The surface that this nanobody covered on peptide methionine sulfoxide reductase MsrA was largely aromatic and acidic. Helices presented a tryptophan, several tyrosines and several glutamates, and neighbouring loops added further tyrosines and carboxylates.

Target sequence: MKATFAAGCFWGVEAAFKKIKGITSTTVGYTGGKTKNPSYEEVCSGDTGHIEAVEINYNPKIVSYERLLEIFWQIHNPTSFDKQGNDVGTQYRAVIFFHDEKQKEIALKSLKEEQKKYDQKIMTLVKEASDFYPAEEYHQDYLDKNKNGYCHINLDSIK

Starting nanobody sequence: QVQLQESGGGLVQAGGSLRLSCTTSGFTSPIDALSWFRQAPGEEREFVGRIVSYDGTTRYADSVKGRFTISRDNAKNTFYLQMNSLKTEDTAVYYCAAILFSERRAYWGQGTQVTVSS

Predicted structure:
């Protein structure tokens, strides 16, 4: 099964999901924008419309999509518009990219339940998945390769 | 203030060579990767190649593999694009861009024109 999430810098988002039992692979990349085959340098300029995201393959017998959403809500500030941690820009927006109608239903229900925790409106979007452009190899598995690298997520606090 | 300055562009005949330079200044954090892009008139910007600073790994677009080589001189704060066996299709403005992982940001130079005549 495939799931795609954006919750700020994709280094930390990938690290958060990789440690979950039932995740079989992760790929960091760019999606949701208008240009084809964007580079990191172009996405950083903020004019491609692309968002840093993680595409996840998972075994639904081991981990549910609902469980992935529970993790997703823990790893970002859902009331933040264009900022996550120290990162400011539209490429850091929080988005749930659904791949089918079942994921859409589950994501919208999850957002409704999560909204109960906040007085402020959740800014996280629910959007249909579109073309996903894998990021450059040096971004893949970044925090495995760079143990002291930047991470906007407290990985030890994920329940 | 950070600056990237490209130089070494110009007019060259097909089959010839040029070396472009990207001189960096004002950076207080390490440059983690340096990339070259090019843009011909009326076309979209195209990736040319990249060098990753920490291991020296290079990657090139298929259109330039075997003809172009990226290198660096840390003492001069300069990266190079050696362009050999130039073709008229290589005519473009060439840009360097530096990636700083500590800032999750890229910086771009102003570009240098390369014109390859037949």

Residues were numbered sequentially along each chain, without an antibody numbering scheme. All structures and changes in binding were computational estimates, and none was checked by experiment. Each mutant was built on, and compared with, the current lead, meaning the best design up to that point.

## Mutant 1: positions 50 and 105

Introducing p.Arg50Lys in CDR2 and p.Arg105Tyr in CDR3 sharply decreased predicted affinity, so the starting design was kept. Binder Arg50 had formed salt bridges with target Glu41 and Glu136 and rested against Tyr138, whereas binder Arg105 only grazed the surface. Lysine keeps the charge with less reach, but the mutant had no reliable pose from which to judge either replacement.

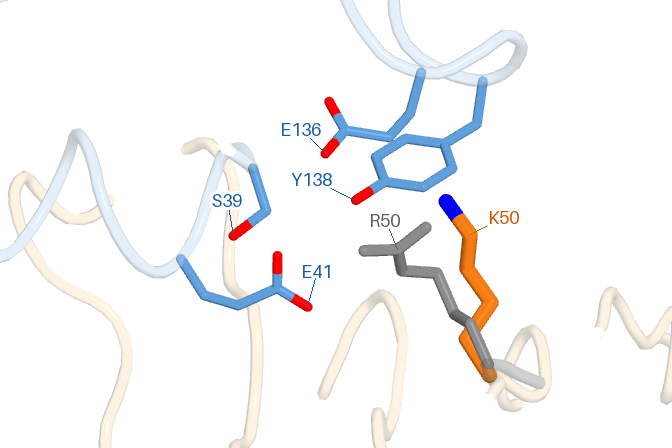
Close-up of p.Arg50Lys overlaid on the earlier pose, with the old side chain gray, the new one orange, and target residues including Glu41, Glu136 and Tyr138 blue. These views use one predicted model apiece and draw its polar contacts as dashes; the discussion ignores those that don't recur across predictions.

## Mutant 2: positions 35 and 104

With p.Ser35Asn in CDR1 and p.Arg104Ile in CDR3, the modelled interaction became much weaker. Binder Ser35 had hydrogen-bonded to target Glu41. Binder Arg104 had lain against target Trp11 and Tyr150, with a salt bridge to Asp87 and a backbone hydrogen bond to Tyr92. Isoleucine cannot pair with a carboxylate, and asparagine may have been too long, although the mutant's placement was uncertain.

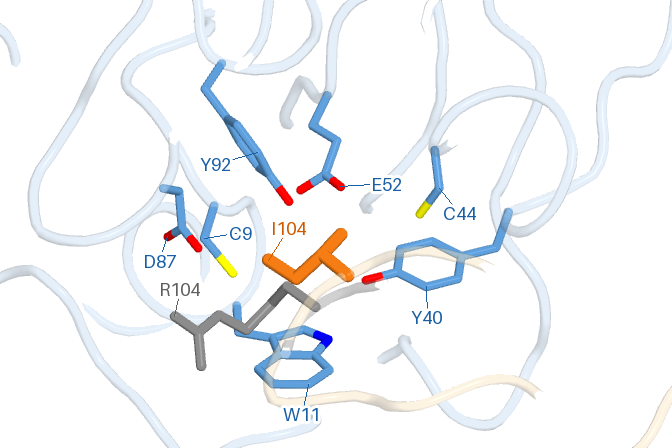
Overlay of p.Arg104Ile on the earlier pose, with target Trp11, Asp87 and Tyr92.

## Mutant 3: positions 33 and 101

The pair p.Ala33Val in CDR1 and p.Phe101Leu in CDR3 greatly increased predicted affinity, and this mutant became the current lead. Binder Ala33 had made no steady contact, whereas the larger valine reached target Tyr138. Binder Leu101 retained the phenylalanine's packing against target Trp11 and Tyr138 but gave up Tyr142.

Elsewhere, binder Arg50 lost its salt bridges, and binder Arg104 its backbone hydrogen bond to target Tyr92. A better fit of aliphatic side chains against the aromatic rings may have outweighed these losses, although neither replacement was tested alone.

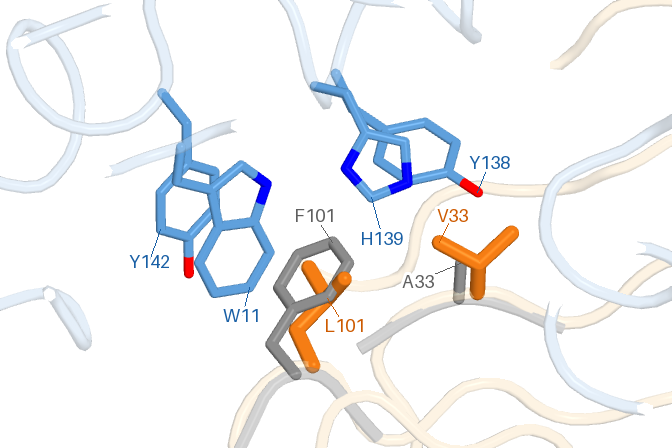
View of p.Phe101Leu and p.Ala33Val with target Trp11, Tyr138 and Tyr142.

## Mutant 4: positions 50 and 106

Combining p.Arg50Met with p.Ala106Met in CDR3 made the modelled interaction far weaker. In the current lead, binder Arg50 lay against target Glu136 and Tyr138, and binder Ala106 against target Glu41. No dependable pose emerged, but lost positive charge near an acidic patch and crowding at the alanine site were both plausible causes.

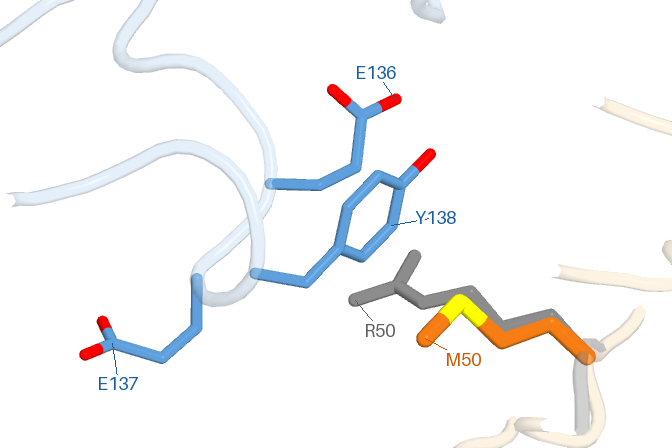
Overlay of p.Arg50Met on the earlier pose, with target Glu136, Glu137 and Tyr138.

## Mutant 5: positions 35 and 104

After p.Ser35Thr and p.Arg104Gln, predicted affinity fell steeply. Threonine retains the hydroxyl that binder Ser35 offered to target Glu41, but adds a methyl group that might not fit. Glutamine lacks the charge that binder Arg104 paired with target Asp87. The binder could not be placed reliably, so both explanations remained inferences.

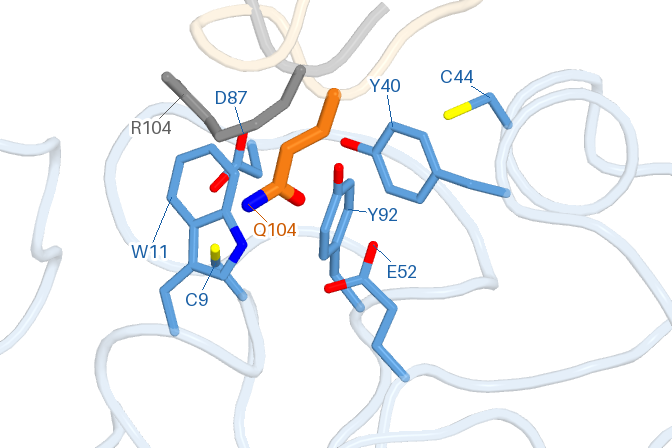
Overlay of p.Arg104Gln on the earlier pose, with target Trp11, Asp87 and Tyr92.

## Mutant 6: positions 99 and 104

The CDR3 replacements p.Ile99Tyr and p.Arg104Leu greatly weakened the modelled interaction and left its geometry unresolved. Binder Ile99 had fitted against target Tyr40 and Glu41, where a phenol ring may have been too large. Leucine at binder position 104 could offer hydrophobic surface to target Trp11, but no charge to Asp87.

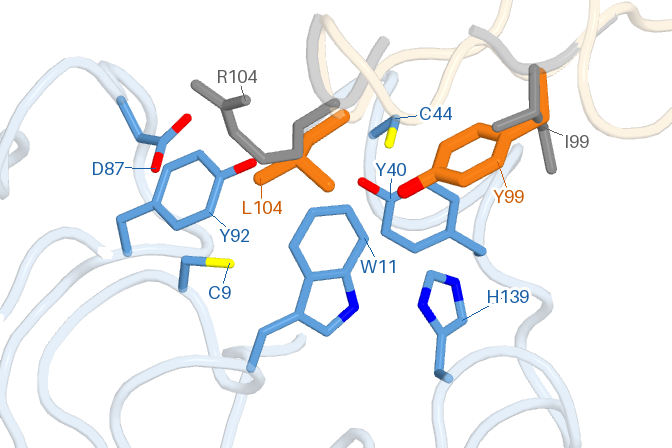
Overlay of p.Arg104Leu and p.Ile99Tyr on the earlier pose, with target Trp11, Tyr40 and Asp87.

## Mutant 7: positions 97 and 101

Pairing p.Ala97Ser with p.Leu101Tyr, both in CDR3, produced a large decrease in predicted affinity. Binder Ala97 had touched target Glu41, and binder Leu101 had leaned on target Trp11 and Tyr138. Both replacements put hydroxyls at packing sites, where burial without a partner could be costly, but the new contacts could not be established.

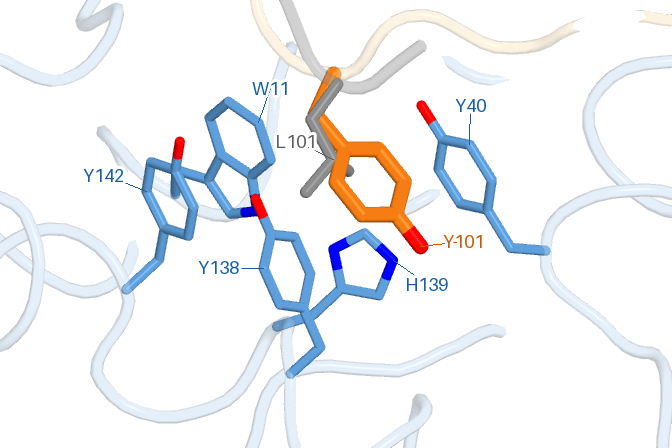
View of p.Leu101Tyr with target Trp11, Tyr138 and Tyr142.

## Mutant 8: positions 101 and 104

When p.Leu101Thr accompanied p.Arg104Tyr, the modelled interaction grew much weaker, with no well-defined pose. Threonine, shorter and more polar than leucine, probably covered target Trp11 and Tyr138 less well. Tyrosine can stack on aromatic rings, as arginine can, but could not replace the salt bridge to target Asp87.

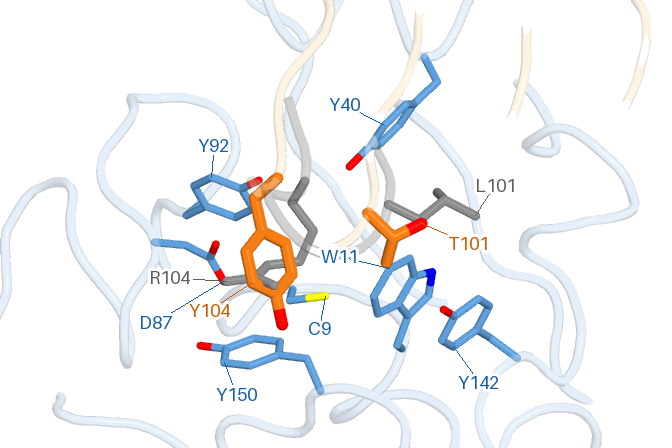
Overlay of p.Arg104Tyr and p.Leu101Thr on the earlier pose, with target Trp11, Asp87 and Tyr150.

## Mutant 9: positions 35 and 101

The replacements p.Ser35Ala and p.Leu101Phe lowered predicted affinity substantially. Alanine removed the hydroxyl that bonded to target Glu41, while phenylalanine restored the starting residue beside target Trp11 and Tyr138. Because the starting design had accommodated that ring, the missing hydrogen bond was a reasonable suspect, although phenylalanine might also have fitted poorly alongside binder Val33. The pose was too uncertain to decide.

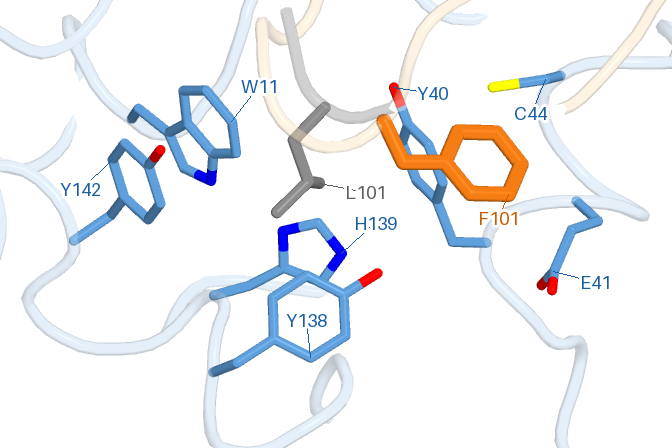
View of p.Leu101Phe with target Trp11, Tyr138 and Tyr142.

## Mutant 10: positions 50 and 105

With p.Arg50Pro and p.Arg105Asn, the modelled interaction was far weaker and no trustworthy arrangement was found. Binder Arg50 had contacted target Glu136 and Tyr138, while binder Arg105 merely brushed target Tyr40. Proline lacks both arginine's reach and a backbone amide hydrogen, so it may also have disturbed the nanobody's own strand.

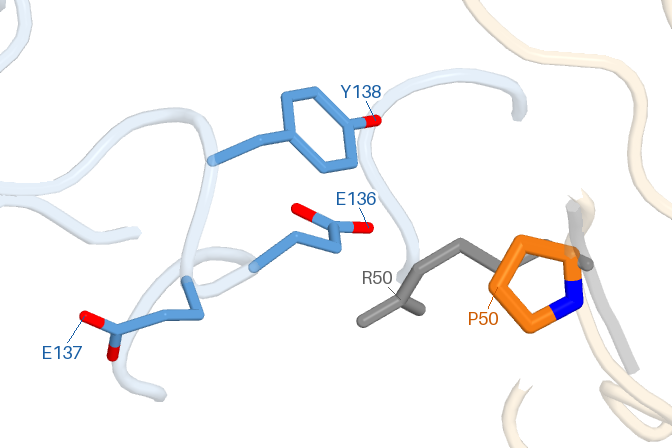
Overlay of p.Arg50Pro on the earlier pose, with target Glu136, Glu137 and Tyr138.

## Mutant 11: positions 50 and 101

Together, p.Arg50His and p.Leu101Met caused a steep drop in predicted affinity. Histidine, shorter than arginine and mostly neutral, was probably a poorer neighbour for target Glu136. Methionine is hydrophobic but lacks the branched shape that leucine presented to target Trp11 and Tyr138. Without a reliable pose, the contacts could not explain the size of the loss.

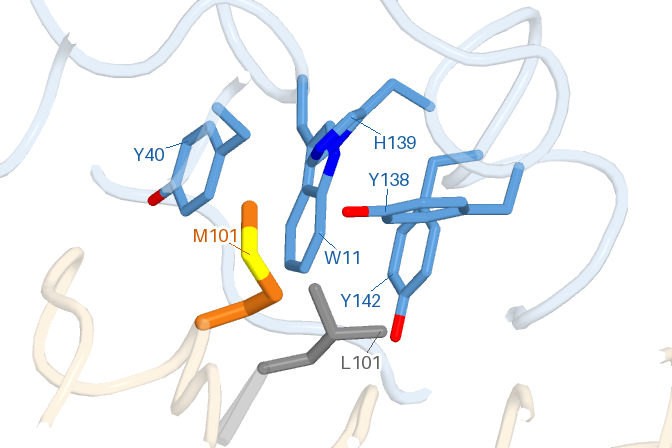
View of p.Leu101Met with target Trp11, Tyr40 and Tyr138.

## Mutant 12: positions 33 and 97

Introducing p.Val33Met and p.Ala97Asn left the modelled interaction much weaker. Binder Val33 had sat against target Tyr138, and binder Ala97 against target Glu41. Both side chains grew, which suggested limited room at one or both sites, although the mutant's orientation remained unclear.

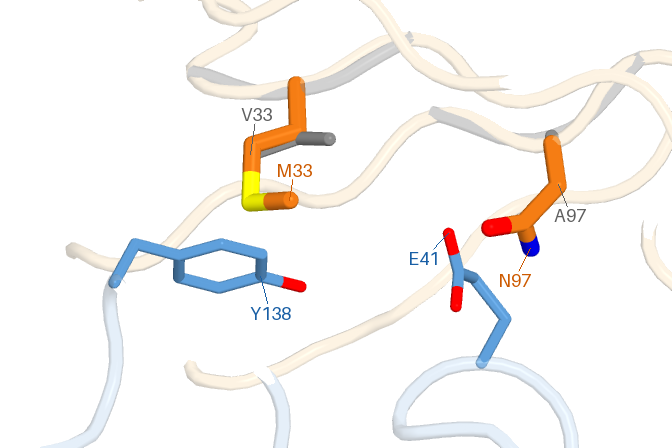
Overlay of p.Val33Met and p.Ala97Asn on the earlier pose, with target Glu41 and Tyr138.

## Mutant 13: positions 53 and 99

With p.Ser53Thr in CDR2 and p.Ile99Val, the modelled interaction became stronger, and this mutant took over as the current lead. Binder position 53 made no persistent target contact before or after. Binder Val99 met target Tyr40 and Glu41, as isoleucine had, with one carbon fewer. The unchanged contacts did not explain the gain, though an easier fit or an indirect effect on CDR2 was possible.

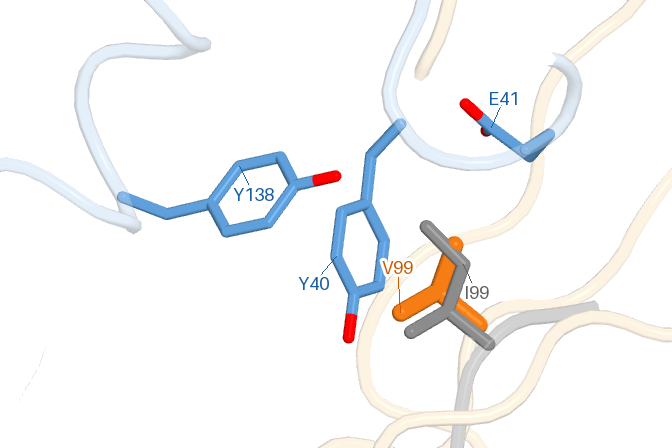
View of p.Ile99Val with target Tyr40, Glu41 and Tyr138.

## Mutant 14: positions 52 and 104

The pair p.Val52Thr in CDR2 and p.Arg104Gly sharply decreased predicted affinity, and no convincing pose resulted. Binder Val52 had only skimmed target Tyr138, whereas binder Arg104 had engaged target Trp11, Asp87 and Tyr150. Glycine seemed the likelier cause, since it removed that entire side chain and could have loosened CDR3.

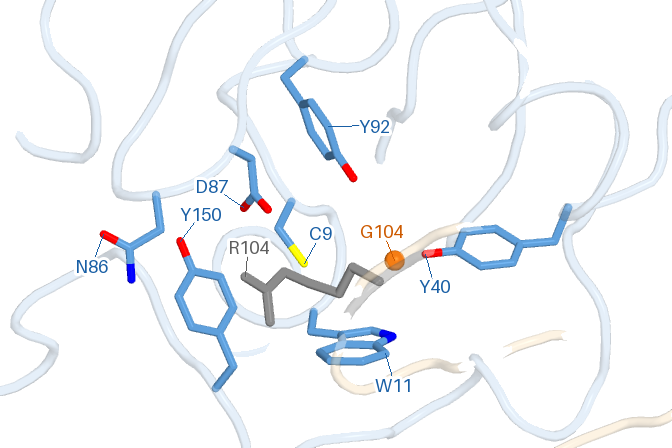
Overlay of p.Arg104Gly on the earlier pose, with target Trp11, Asp87 and Tyr150.

## Mutant 15: positions 101 and 104

After p.Leu101Gln and p.Arg104Ser, the modelled interaction weakened greatly. Glutamine put a polar amide where leucine had covered target Trp11 and Tyr138. Serine was uncharged and probably too short to reach target Asp87 or Tyr150. Either change might have explained why the binder had no clear placement.

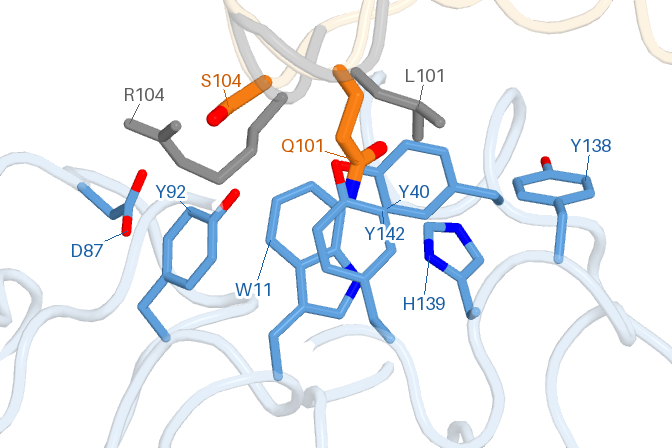
Overlay of p.Arg104Ser and p.Leu101Gln on the earlier pose, with target Trp11, Asp87 and Tyr138.

## Mutant 16: positions 33 and 101

Combining p.Val33Trp with p.Leu101Val gave far lower predicted affinity and an uncertain pose. Both binder positions had touched target Tyr138. Tryptophan may have crowded that ring, while valine may have been too short to span it and target Trp11. Hydrophobic character alone appeared insufficient.

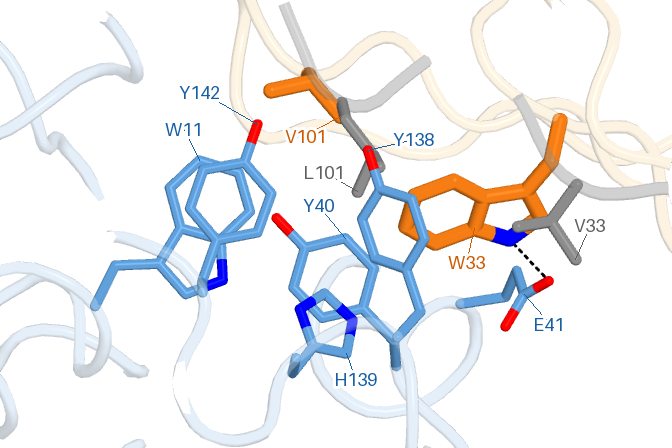
View of p.Leu101Val and p.Val33Trp with target Trp11, Tyr138 and Tyr142.

## Mutant 17: positions 99 and 104

The replacements p.Val99Tyr and p.Arg104Gln made the modelled interaction much weaker. Tyrosine introduced a large ring where valine had fitted against target Tyr40 and Glu41, and glutamine removed the charge facing target Asp87. As in mutant 6, which also carried binder Tyr99, no reliable pose emerged, consistent with crowding, lost charge pairing or both.

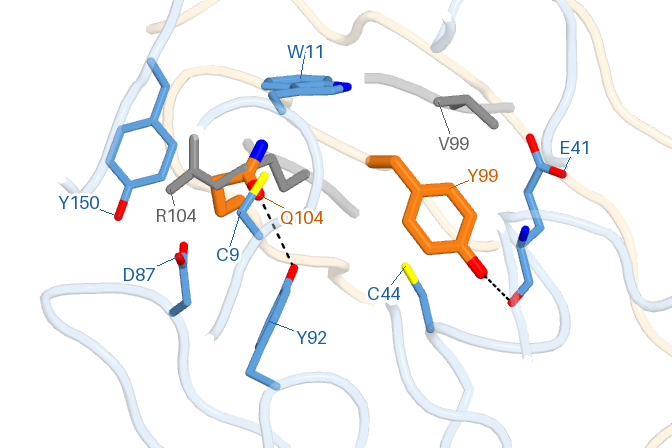
View of p.Arg104Gln and p.Val99Tyr with target Trp11, Glu41 and Asp87.

## Mutant 18: positions 54 and 104

With p.Tyr54Met in CDR2 and p.Arg104Gln, predicted affinity decreased, and the current lead was kept. Binder Tyr54 had grazed target Tyr138, whereas methionine made no steady contact. Binder Gln104 hydrogen-bonded to target Asp87 and Tyr92 and stayed against Tyr150, but lost the salt bridge and the Trp11 packing. Framework Arg45 of the binder gained packing against target Glu42.

Neutral hydrogen bonds thus seemed an incomplete substitute for arginine, although position 54 could have contributed. Because Gln104 permitted a defined pose here, its partner replacements probably added to the larger losses in mutants 5 and 17.

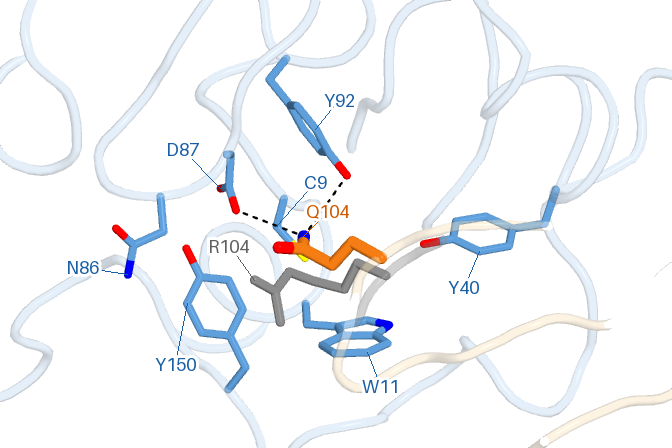
View of p.Arg104Gln with target Trp11, Asp87, Tyr92 and Tyr150.

## The resulting design

Mutant 13 was the best design overall, with far higher predicted affinity than the starting nanobody. It carried p.Ala33Val, p.Ser53Thr, p.Ile99Val and p.Phe101Leu, and its interface was modelled with confidence.

Final nanobody sequence: QVQLQESGGGLVQAGGSLRLSCTTSGFTSPIDVLSWFRQAPGEEREFVGRIVTYDGTTRYADSVKGRFTISRDNAKNTFYLQMNSLKTEDTAVYYCAAVLLSERRAYWGQGTQVTVSS

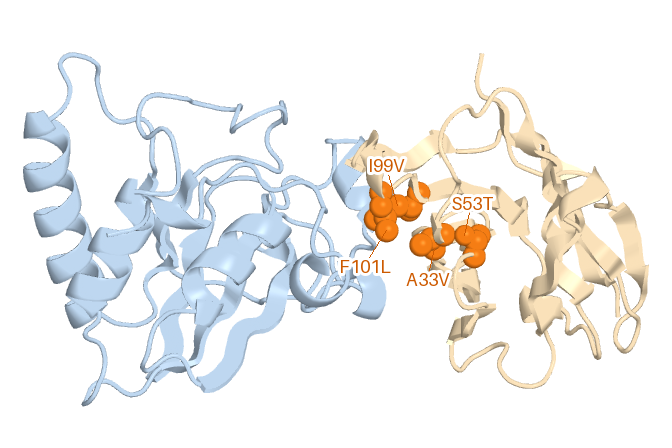
The whole final complex, with the target pale blue, the binder pale orange, and side chains that differ from the start as orange spheres.

Because replacements came in pairs, preferences at single positions remained inferences. The predictions favored arginine at binder position 104, which combined a salt bridge to target Asp87 with packing against Trp11 and Tyr150. They also favored moderately sized, branched aliphatic side chains: binder Val33 against target Tyr138, binder Leu101 against target Trp11 and Tyr138, and binder Val99 against target Tyr40 and Glu41.

Around target Glu41, the favored binder kept a small hydrogen-bond donor at Ser35, small side chains at Ala97 and Ala106, and the framework rings of Phe37 and Trp108, the latter also bonding to that glutamate's backbone. Binder Arg45 formed a salt bridge with target Glu42, and binder Arg50 rested against target Glu136. The predictions disfavored combinations that replaced binder Arg104, Arg50 or Ser35, added bulk around target Glu41, enlarged binder Val33, or exchanged binder Leu101 for a polar or differently shaped side chain.